The target is a type III secretion system chaperone from Hydrogenophaga. The site is a mostly helical surface with adjoining loops, and the binder is a helical miniprotein of 68 residues.

Target sequence: MPCLITEEDAAQLLEQAQLSLGEVVHFLHPQPGHWCALFPDGESFQLEWSRQWTRLVLIADLGSPAQGREREALNLALSYNALWRQIGNLRMARDGGAGALTLIGELGPSHAEPKAFEAALVHFDGMRRWWRVALARVGDEPLEHTVSASLWAARV

Starting binder: MTLNEKYEKIFDIAMDAAEELAKLSSKKEALKEVEKTVKKFKKEGKIDPNFLMDALLGAIAMILYEKN

A model of the two together, with the target as the first chain:
Amino acid sequence: MPCLITEEDAAQLLEQAQLSLGEVVHFLHPQPGHWCALFPDGESFQLEWSRQWTRLVLIADLGSPAQGREREALNLALSYNALWRQIGNLRMARDGGAGALTLIGELGPSHAEPKAFEAALVHFDGMRRWWRVALARVGDEPLEHTVSASLWAARV
Amino acid sequence: MTLNEKYEKIFDIAMDAAEELAKLSSKKEALKEVEKTVKKFKKEGKIDPNFLMDALLGAIAMILYEKN
């Protein structure tokens, strides 16, 4: 029965996800309890087993805000975190080094089913990529024209 | 199309939808309409509904909280 309670459980789930995702992503395992998800375009994120908190932690670099936009970007990140009831297991934080923002996700027992685990990884990567675009465009004017629901769906 | 180009399109779609939702009278109403929009797109099967939900919430945060 699938579980996500130990580092070994996480390793097994990641091995299964590697098989299922095929050539979309490659998981490196540089040291015990740590993995790196590598994508063909050179993008990556880190995974770390937290023994203390019994969860797999996903960590992605979202980049630094444009010069002069740091306050606005940080306010946006905090505003996003305030929507925790809707976003669930994701949050934004600031890495103290270069002022870069990070996306943090946590996977626990509710993600232990292999398909749910895989879906959570894909979701985290999608949100990582979305936030990198969004943070690069902080301060841009929103589009004034809306599209119909049918055109909106067709755009993706 | 590159993966980055795909996410730029998703960003634009999310911002367009959030801009329309921001015309609603309250943040609570906007969040409720996000849920309805996600359910509609789930029926159409074109995009992961959880990803769409989070992207729309991000776009709404950009529009509503920047204006405050």
């Amino acid at each position: 029965m699938p579980c996500l309670i130990t580092e070994e459980d996480a390793a097994q789930l990641l091995e299964q996800a590697q098989l299922s995702l095929g050539e979309v992503v490659h998981f490196l395992h540089p040291q015990p309890g740590h993995w790196c998800a590598l994508f063909p375009d050179g993008e990556s994120f880190q995974l770390e087993w937290s023994r203390q908190w019994t969860r797999l932690v996903l960590i992605a670099d979202l980049g630094s805000p444009a010069q002069g936009r740091e306050r606005e970007a940080l306010n946006l990140a905090l505003s996003y975190n305030a929507l925790w009831r809707q976003i669930g297991n994701l949050r934004m934080a600031r890495d103290g080094g270069a002022g870069a923002l990070t996306l943090i996700g946590e996977l626990g027992p509710s993600h232990a089913e292999p398909k749910a685990f895989e879906a959570a990884l894909v979701h985290f990567d999608g949100m990582r990529r979305w936030w990198r675009v969004a943070l690069a465009r902080v301060g841009d004017e929103p589009l004034e024209h809306t599209v119909s629901a049918s055109l909106w769906a067709a755009r993706v | 199309m590159t993966l980055n180009e795909k996410y730029e399109k998703i960003f634009d779609i999310a911002m367009d939808a959030a801009e329309e939702l921001a015309k609603l009278s309250s943040k609570k109403e906007a969040l409720k309409e996000v849920e309805k929009t996600v359910k509609k797109f789930k029926k159409e099967g074109k995009i992961d509904p959880n990803f769409l939900m989070d992207a729309l919430l991000g776009a709404i945060a950009m529009i509503l909280y920047e204006k405050n």

All structures and changes in binding here are computed predictions, not measurements. Each step mutates the parent sequence, meaning the best binder so far. Mutated residues are always the binder's, and the residues they touch are the target's.

## Step 1: E8D, E20R, L52K, Y65Q

Binder E8 rests on target V133 and L52 on W152, while Y65 grazes S79 and E20 has no steady partner. Say we introduce E8D, E20R, L52K and Y65Q: is the prediction a gain, a loss or no real change?

A loss. The model cannot place the variant with confidence. Putting a charge against W152 may be costly, but the four effects cannot be separated.

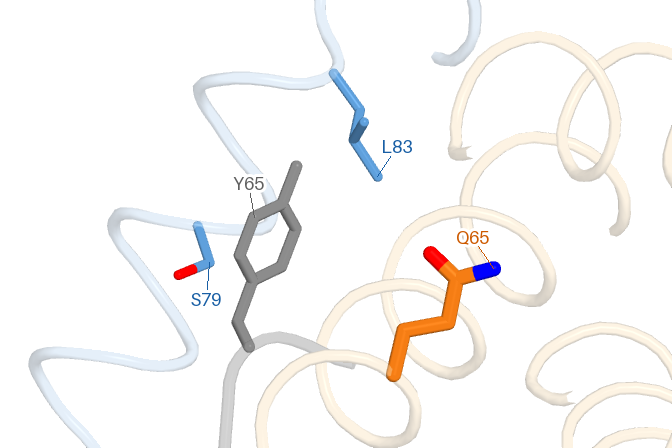
Y65Q near target S79 and L83, overlaid on the parent's pose, with the old side chain gray, the new one orange and target residues blue. Each close-up shows one of several predicted models, with close polar atoms joined by dashes; only those that persist from model to model count as bonds in the text.

## Step 2: E8D

Might E8D alone, shortening the side chain that lies against target V133, be expected to weaken binding?

Yes, poorer binding is expected, and no reliable pose emerges. Aspartate keeps the charge, so reach or glutamate's greater preference for helices probably matters in this parent.

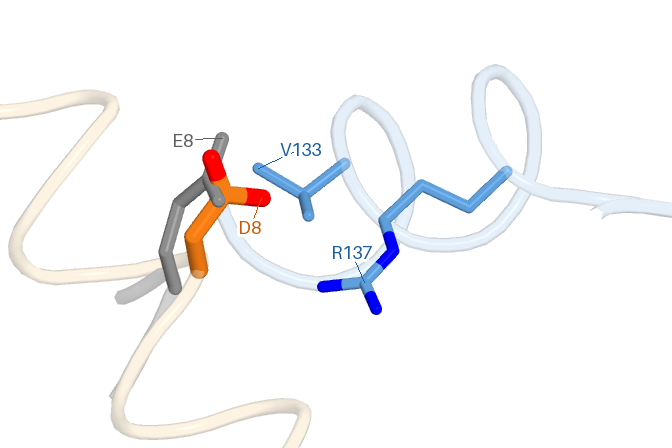
E8D beside target V133 and R137.

## Step 3: F51H, D54N

In the binder's third helix, F51 covers target G126, M127 and W130, while D54 touches M127 and hydrogen-bonds to H123. With F51H and D54N, is predicted binding tightened or loosened?

Loosened, by the look of it, and the binder's position becomes uncertain. The cause could be a smaller nonpolar surface at 51, the missing charge at 54, or both.

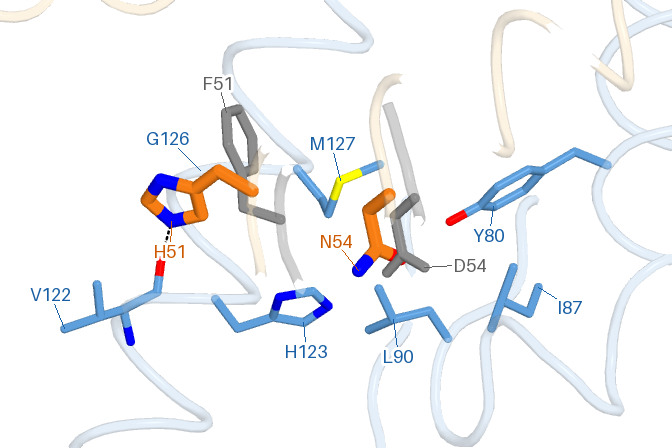
F51H and D54N among target Y80, H123, G126 and M127.

## Step 4: F11N, E19I

In the binder's first helix, F11 sits against target W130, V133, A134 and R137, and E19 skims P142 and H145. True or false: F11N with E19I would boost affinity?

False; predicted affinity goes down. There is no dependable pose to inspect, though F11 has much more contact to lose than E19.

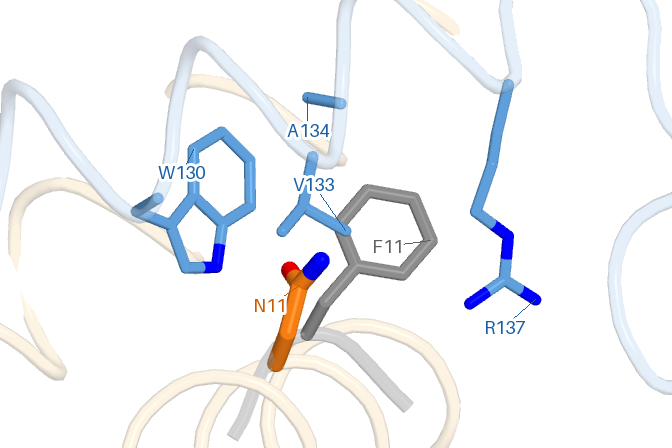
F11N from the double mutant, overlaid on the parent's pose beside target W130, V133, A134 and R137.

## Step 5: F11N

F11N alone takes the same ring away from the patch around target W130. Does this variant retain, exceed or fall short of the parent's binding?

It is predicted to fall short, again without a trustworthy placement. The starting interface seems to depend on nonpolar contact that a small, polar asparagine cannot supply.

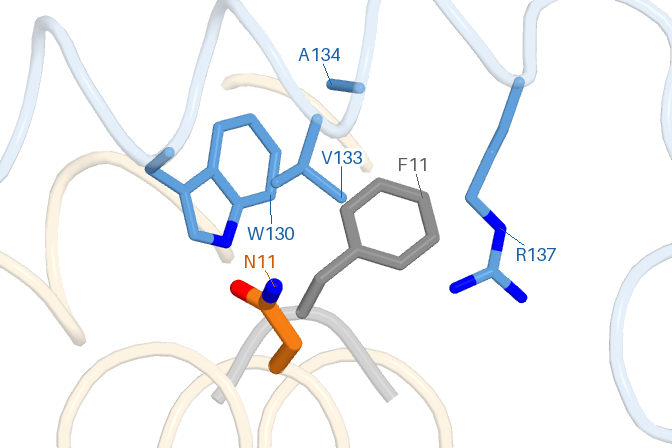
F11N alone, overlaid on the parent's pose beside target W130, V133, A134 and R137.

## Step 6: G58S, E66Q, K67R

Along the third helix, binder G58 only brushes target L76, Y80, W130 and W131, E66 grazes G139, and K67 has no regular partner. Say we make G58S, E66Q and K67R: gain, loss or no real change?

A predicted gain, and this becomes the parent sequence. S58 settles against W130 and W131, perhaps filling space that glycine leaves empty. Q66 lightly touches E72 and L143, as R67 does T146. The binder shifts, gaining a salt bridge from E8 to target R137 and a hydrogen bond from D54 to Y80, while its A17 and T37 leave W152.

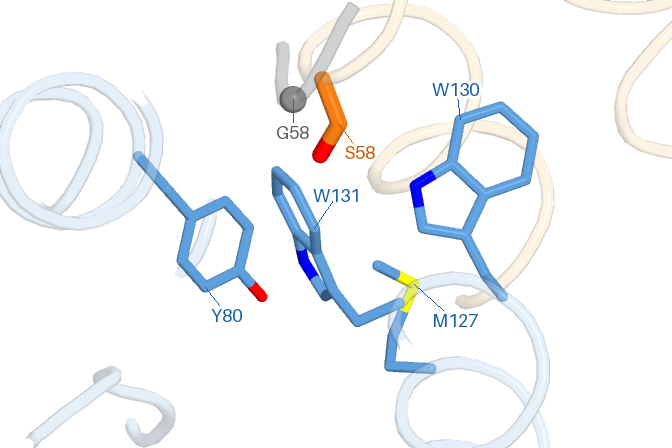
G58S beside target Y80, M127, W130 and W131.

## Step 7: A55V

Binder A55, in the third helix, lies on target W130. Might the A55V variant be expected to bind more poorly?

No; it should bind better, and it is carried forward. V55 reaches M127 as well as W130, and in the adjusted pose binder Y7 meets W130 while A14 leaves it. Valine's two extra methyl groups probably improve the fit against this nonpolar patch.

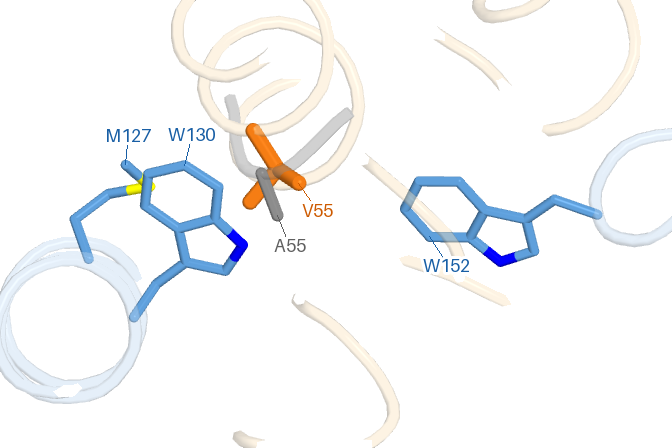
A55V with target M127, W130 and W152.

## Step 8: E19I, A61L

Binder E19 now skims target P142 and T146, and A61 in the third helix scarcely reaches L76. With E19I and A61L, is binding tightened or loosened?

Greatly tightened, the model predicts, so both join the parent sequence. L61 nestles against S79, Y80 and L83, and I19 lies on E144. As the pose moves, binder L3 and Y7 reach target V122, Y7 hydrogen-bonds to D125, and E8 loses its salt bridge. Added nonpolar burial is a likely reason, though neither mutation can claim it alone.

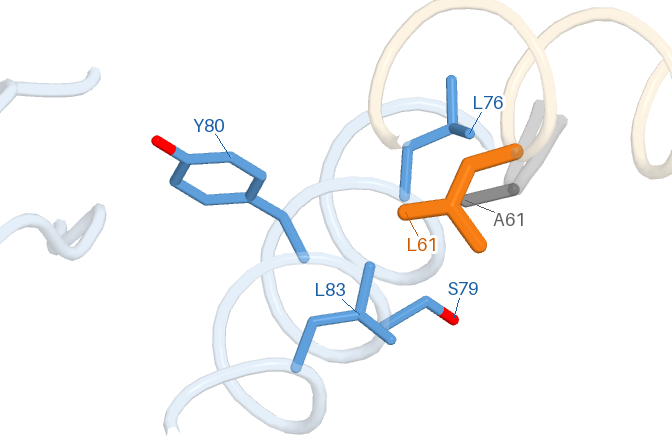
A61L among target L76, S79, Y80 and L83.

## Step 9: D12F, F51K, V55I, M62L

Binder D12 hydrogen-bonds to the backbone of target A149, and F51 contacts V122, H123, G126 and M127. V55 touches M127 and W130, and M62 touches A134. True or false: D12F, F51K, V55I and M62L would raise affinity?

False; computed affinity drops sharply. In a shifted pose, F12 has no stable partner, K51 keeps only H123 and I55 only M127, and binder Y7 loses its bond to D125. L62 adds W130 and V138, apparently too little to offset the thinner packing elsewhere.

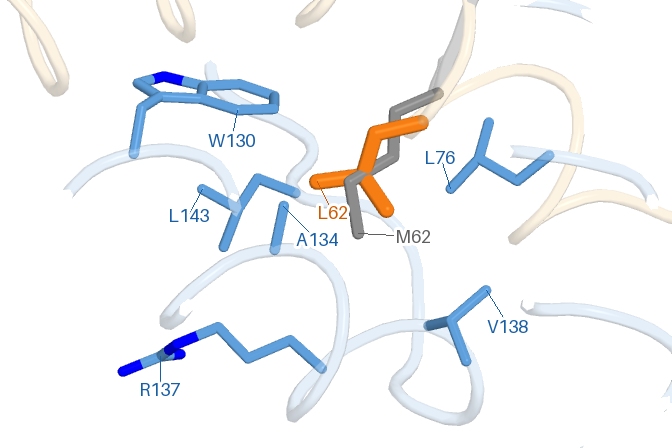
M62L near target W130, A134, V138 and L143.

## Step 10: Y7F, I63L, R67K

Binder Y7 lies along target V122, D125, G126 and R129, hydrogen-bonding to D125. I63 rests on L143 and E144, and R67 forms a salt bridge with E144. Does a variant with Y7F, I63L and R67K retain, exceed or fall short of the parent's binding?

It falls far short in the prediction. F7, lacking the hydroxyl that bonds to D125, now lies on G126, R129 and W130. L63 merely grazes W152, and K67 loses the salt bridge. These conservative swaps seem to loosen both ends of the interface.

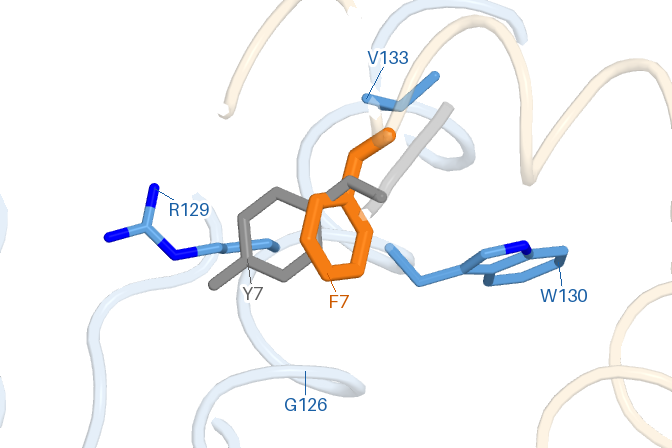
Y7F near target G126, R129, W130 and V133, with the parent overlaid on the new pose.

## Step 11: D54E, S58F, Y65N

Binder D54 hydrogen-bonds to target Y80 and H123, S58 adjoins W130 and W131, and Y65 rests on N75 and L76. Say we build in D54E, S58F and Y65N: gain, loss or no real change?

A large predicted loss, with no convincing pose. Phenylalanine may overfill the space beside the tryptophans, and the longer glutamate may misalign the hydrogen bonds.

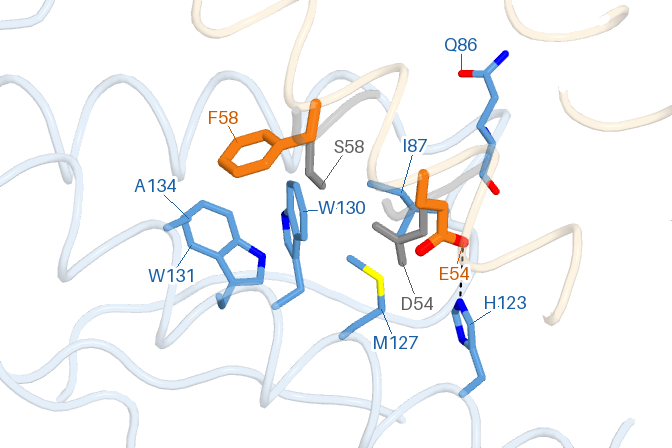
D54E and S58F among target H123, M127, W130 and W131.

## Step 12: D16E, L31D, V55I

Binder D16 has no lasting contact, L31 in the second helix touches target Q86, and V55 sits on M127 and W130. Might D16E, L31D and V55I be expected to weaken binding?

Yes, much poorer binding is expected. E16 stays unengaged, D31 loses Q86, and I55 keeps both partners. The contacts do not readily explain so large a drop, though aspartate may destabilize the second helix, or isoleucine may crowd the interface.

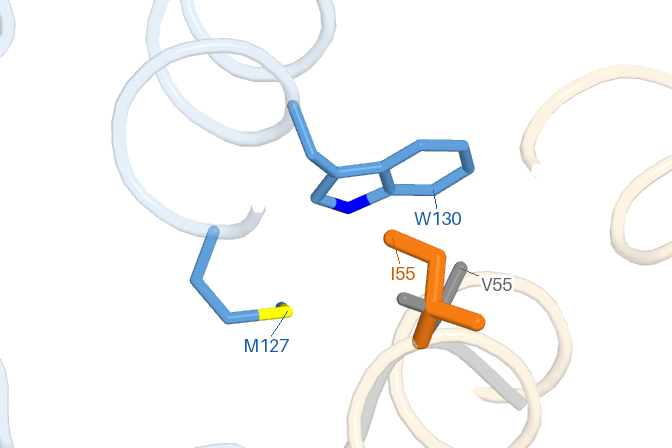
V55I against target M127 and W130.

## Step 13: Y7H, S58D

Binder Y7 bonds to target D125, and S58 lies against W130 and W131. With Y7H and S58D, is modelled binding tightened or loosened?

Loosened a great deal, it appears, and the binder finds no clear placement. Burying a carboxylate beside tryptophans is probably costly, and histidine may be too short to reach D125.

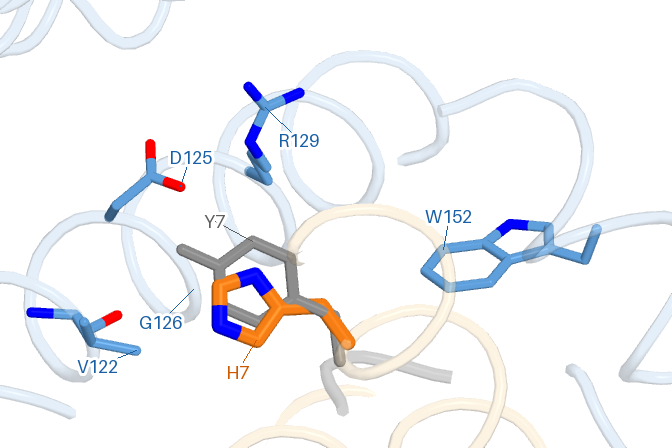
Y7H near target V122, D125, G126 and R129.

## Step 14: Y7N, F51I, D54Y, M62P

Binder Y7 and F51 both touch target V122 and G126, D54 bonds to Y80 and H123, and M62 meets A134. True or false: Y7N, F51I, D54Y and M62P would boost affinity?

False; predicted affinity falls steeply, leaving no reliable pose. The mutations plausibly remove hydrogen bonds at 7 and 54, while proline may break the third helix.

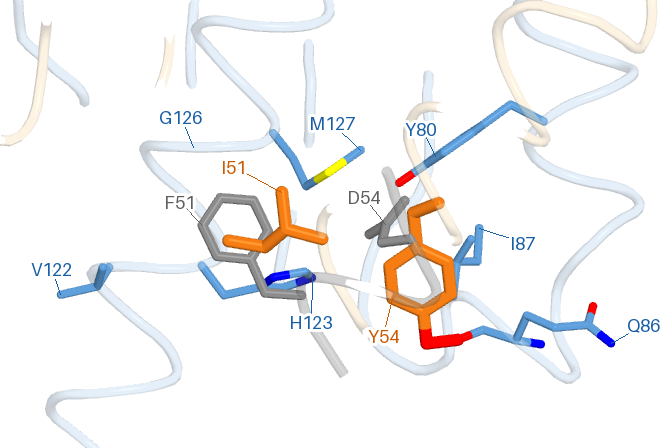
D54Y and F51I among target Y80, I87, H123 and M127.

## Step 15: L3M, D16E, D54Q, Y65F

Binder L3 touches target V24 and V122, D16 is unengaged, D54 bonds to Y80 and H123, and Y65 lies on N75 and L76. With L3M, D16E, D54Q and Y65F, does binding match, exceed or fall short of the parent's?

It is computed to fall far short. Q54 nevertheless keeps both hydrogen bonds and adds one to the backbone of I87, F65 adds S79, and E16 reaches V147. The cost may lie in the altered pose, which moves binder M3 to target R129 and pulls Y7 off V122 and D125.

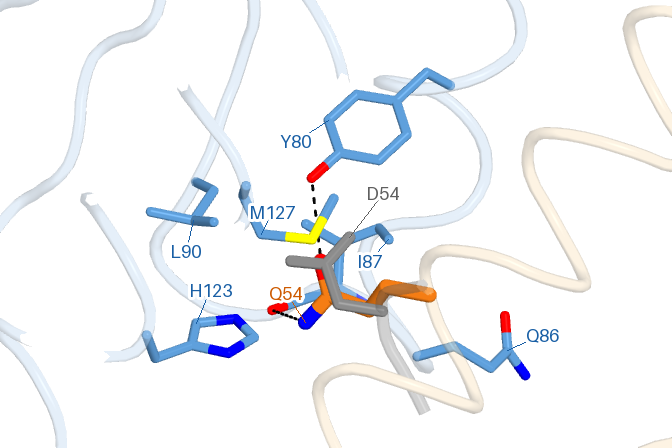
D54Q with target Y80, I87, H123 and M127.

## Step 16: K6Y, F11N, F51H, M53R

Binder K6 has no steady partner, F11 touches target G126 and W130, F51 contacts V122, H123, G126 and M127, and M53 meets Q86. Say we introduce K6Y, F11N, F51H and M53R: gain, loss or no real change?

A predicted gain, and all four are kept. Y6 lands on V122, H51 holds H123 and M127, R53 stays on Q86, and N11 only brushes W130 and W152. Binder Y7 adds a hydrogen bond to the backbone of V122. F11N hurts the starting design on its own, so the contacts acquired since, perhaps including Y6, may make that ring dispensable.

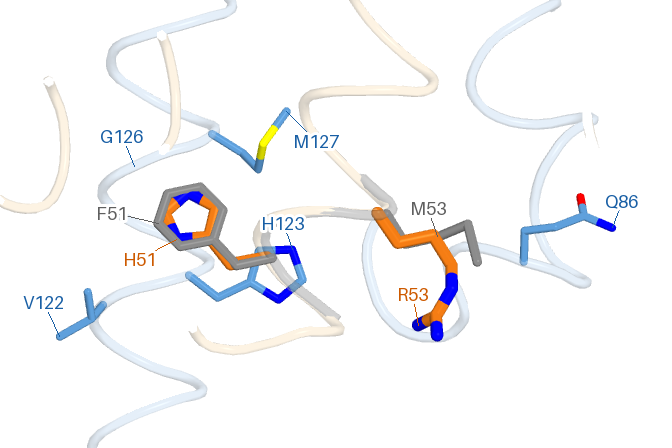
F51H and M53R near target Q86, V122, H123 and M127.

## Step 17: L3I, E8M, R67N

Binder L3 rests on target V122, E8 now lacks a steady contact, and R67 pairs with E144. Might L3I, E8M and R67N be expected to weaken binding?

No; predicted binding is similar, and the parent sequence stays. I3 touches V24 and V122, M8 skims A153, and N67 hydrogen-bonds to E144, possibly making up for the salt bridge.

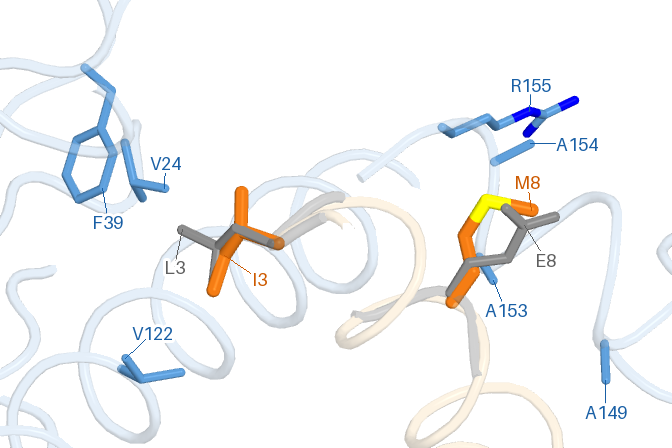
L3I and E8M near target V24, V122 and A153.

## What does this target want from a binder?

The best design comes from step 16 and is predicted to bind far better than the start. It carries K6Y, F11N, E19I, F51H, M53R, A55V, G58S, A61L, E66Q and K67R.

Final binder: MTLNEYYEKINDIAMDAAIELAKLSSKKEALKEVEKTVKKFKKEGKIDPNHLRDVLLSAILMILYQRN

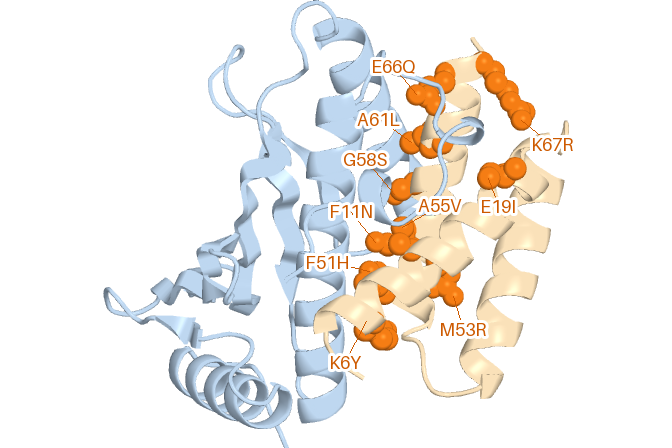
The final complex, with the target pale blue, the binder pale orange and side chains that differ from the start as orange spheres.

The predictions favor a third helix fitted closely to the target's nonpolar surface: valine at 55 against M127 and W130, a small, uncharged serine at 58 beside W130 and W131, and leucine at 61 against L76, S79 and Y80. Of these, only valine's benefit is shown in isolation. Binder M62 and Y65 extend the packing.

Around this core, they favor aspartate at 54 bonding to target Y80 and H123, and tyrosine at 7 bonding to D125, with binder L3 and Y6 covering V122. The target's L143 and E144 suit isoleucines at 19 and 63 and a side chain at 67 that can bond to E144.

The predictions argue against replacing Y7 or D54, putting bulk or charge at 58, and using isoleucine at 55, aspartate at 31 or proline at 62, although each warning rests on combined mutations. They also caution against assuming that a conservative swap is harmless, or that a mutation's effect carries over from one parent sequence to another.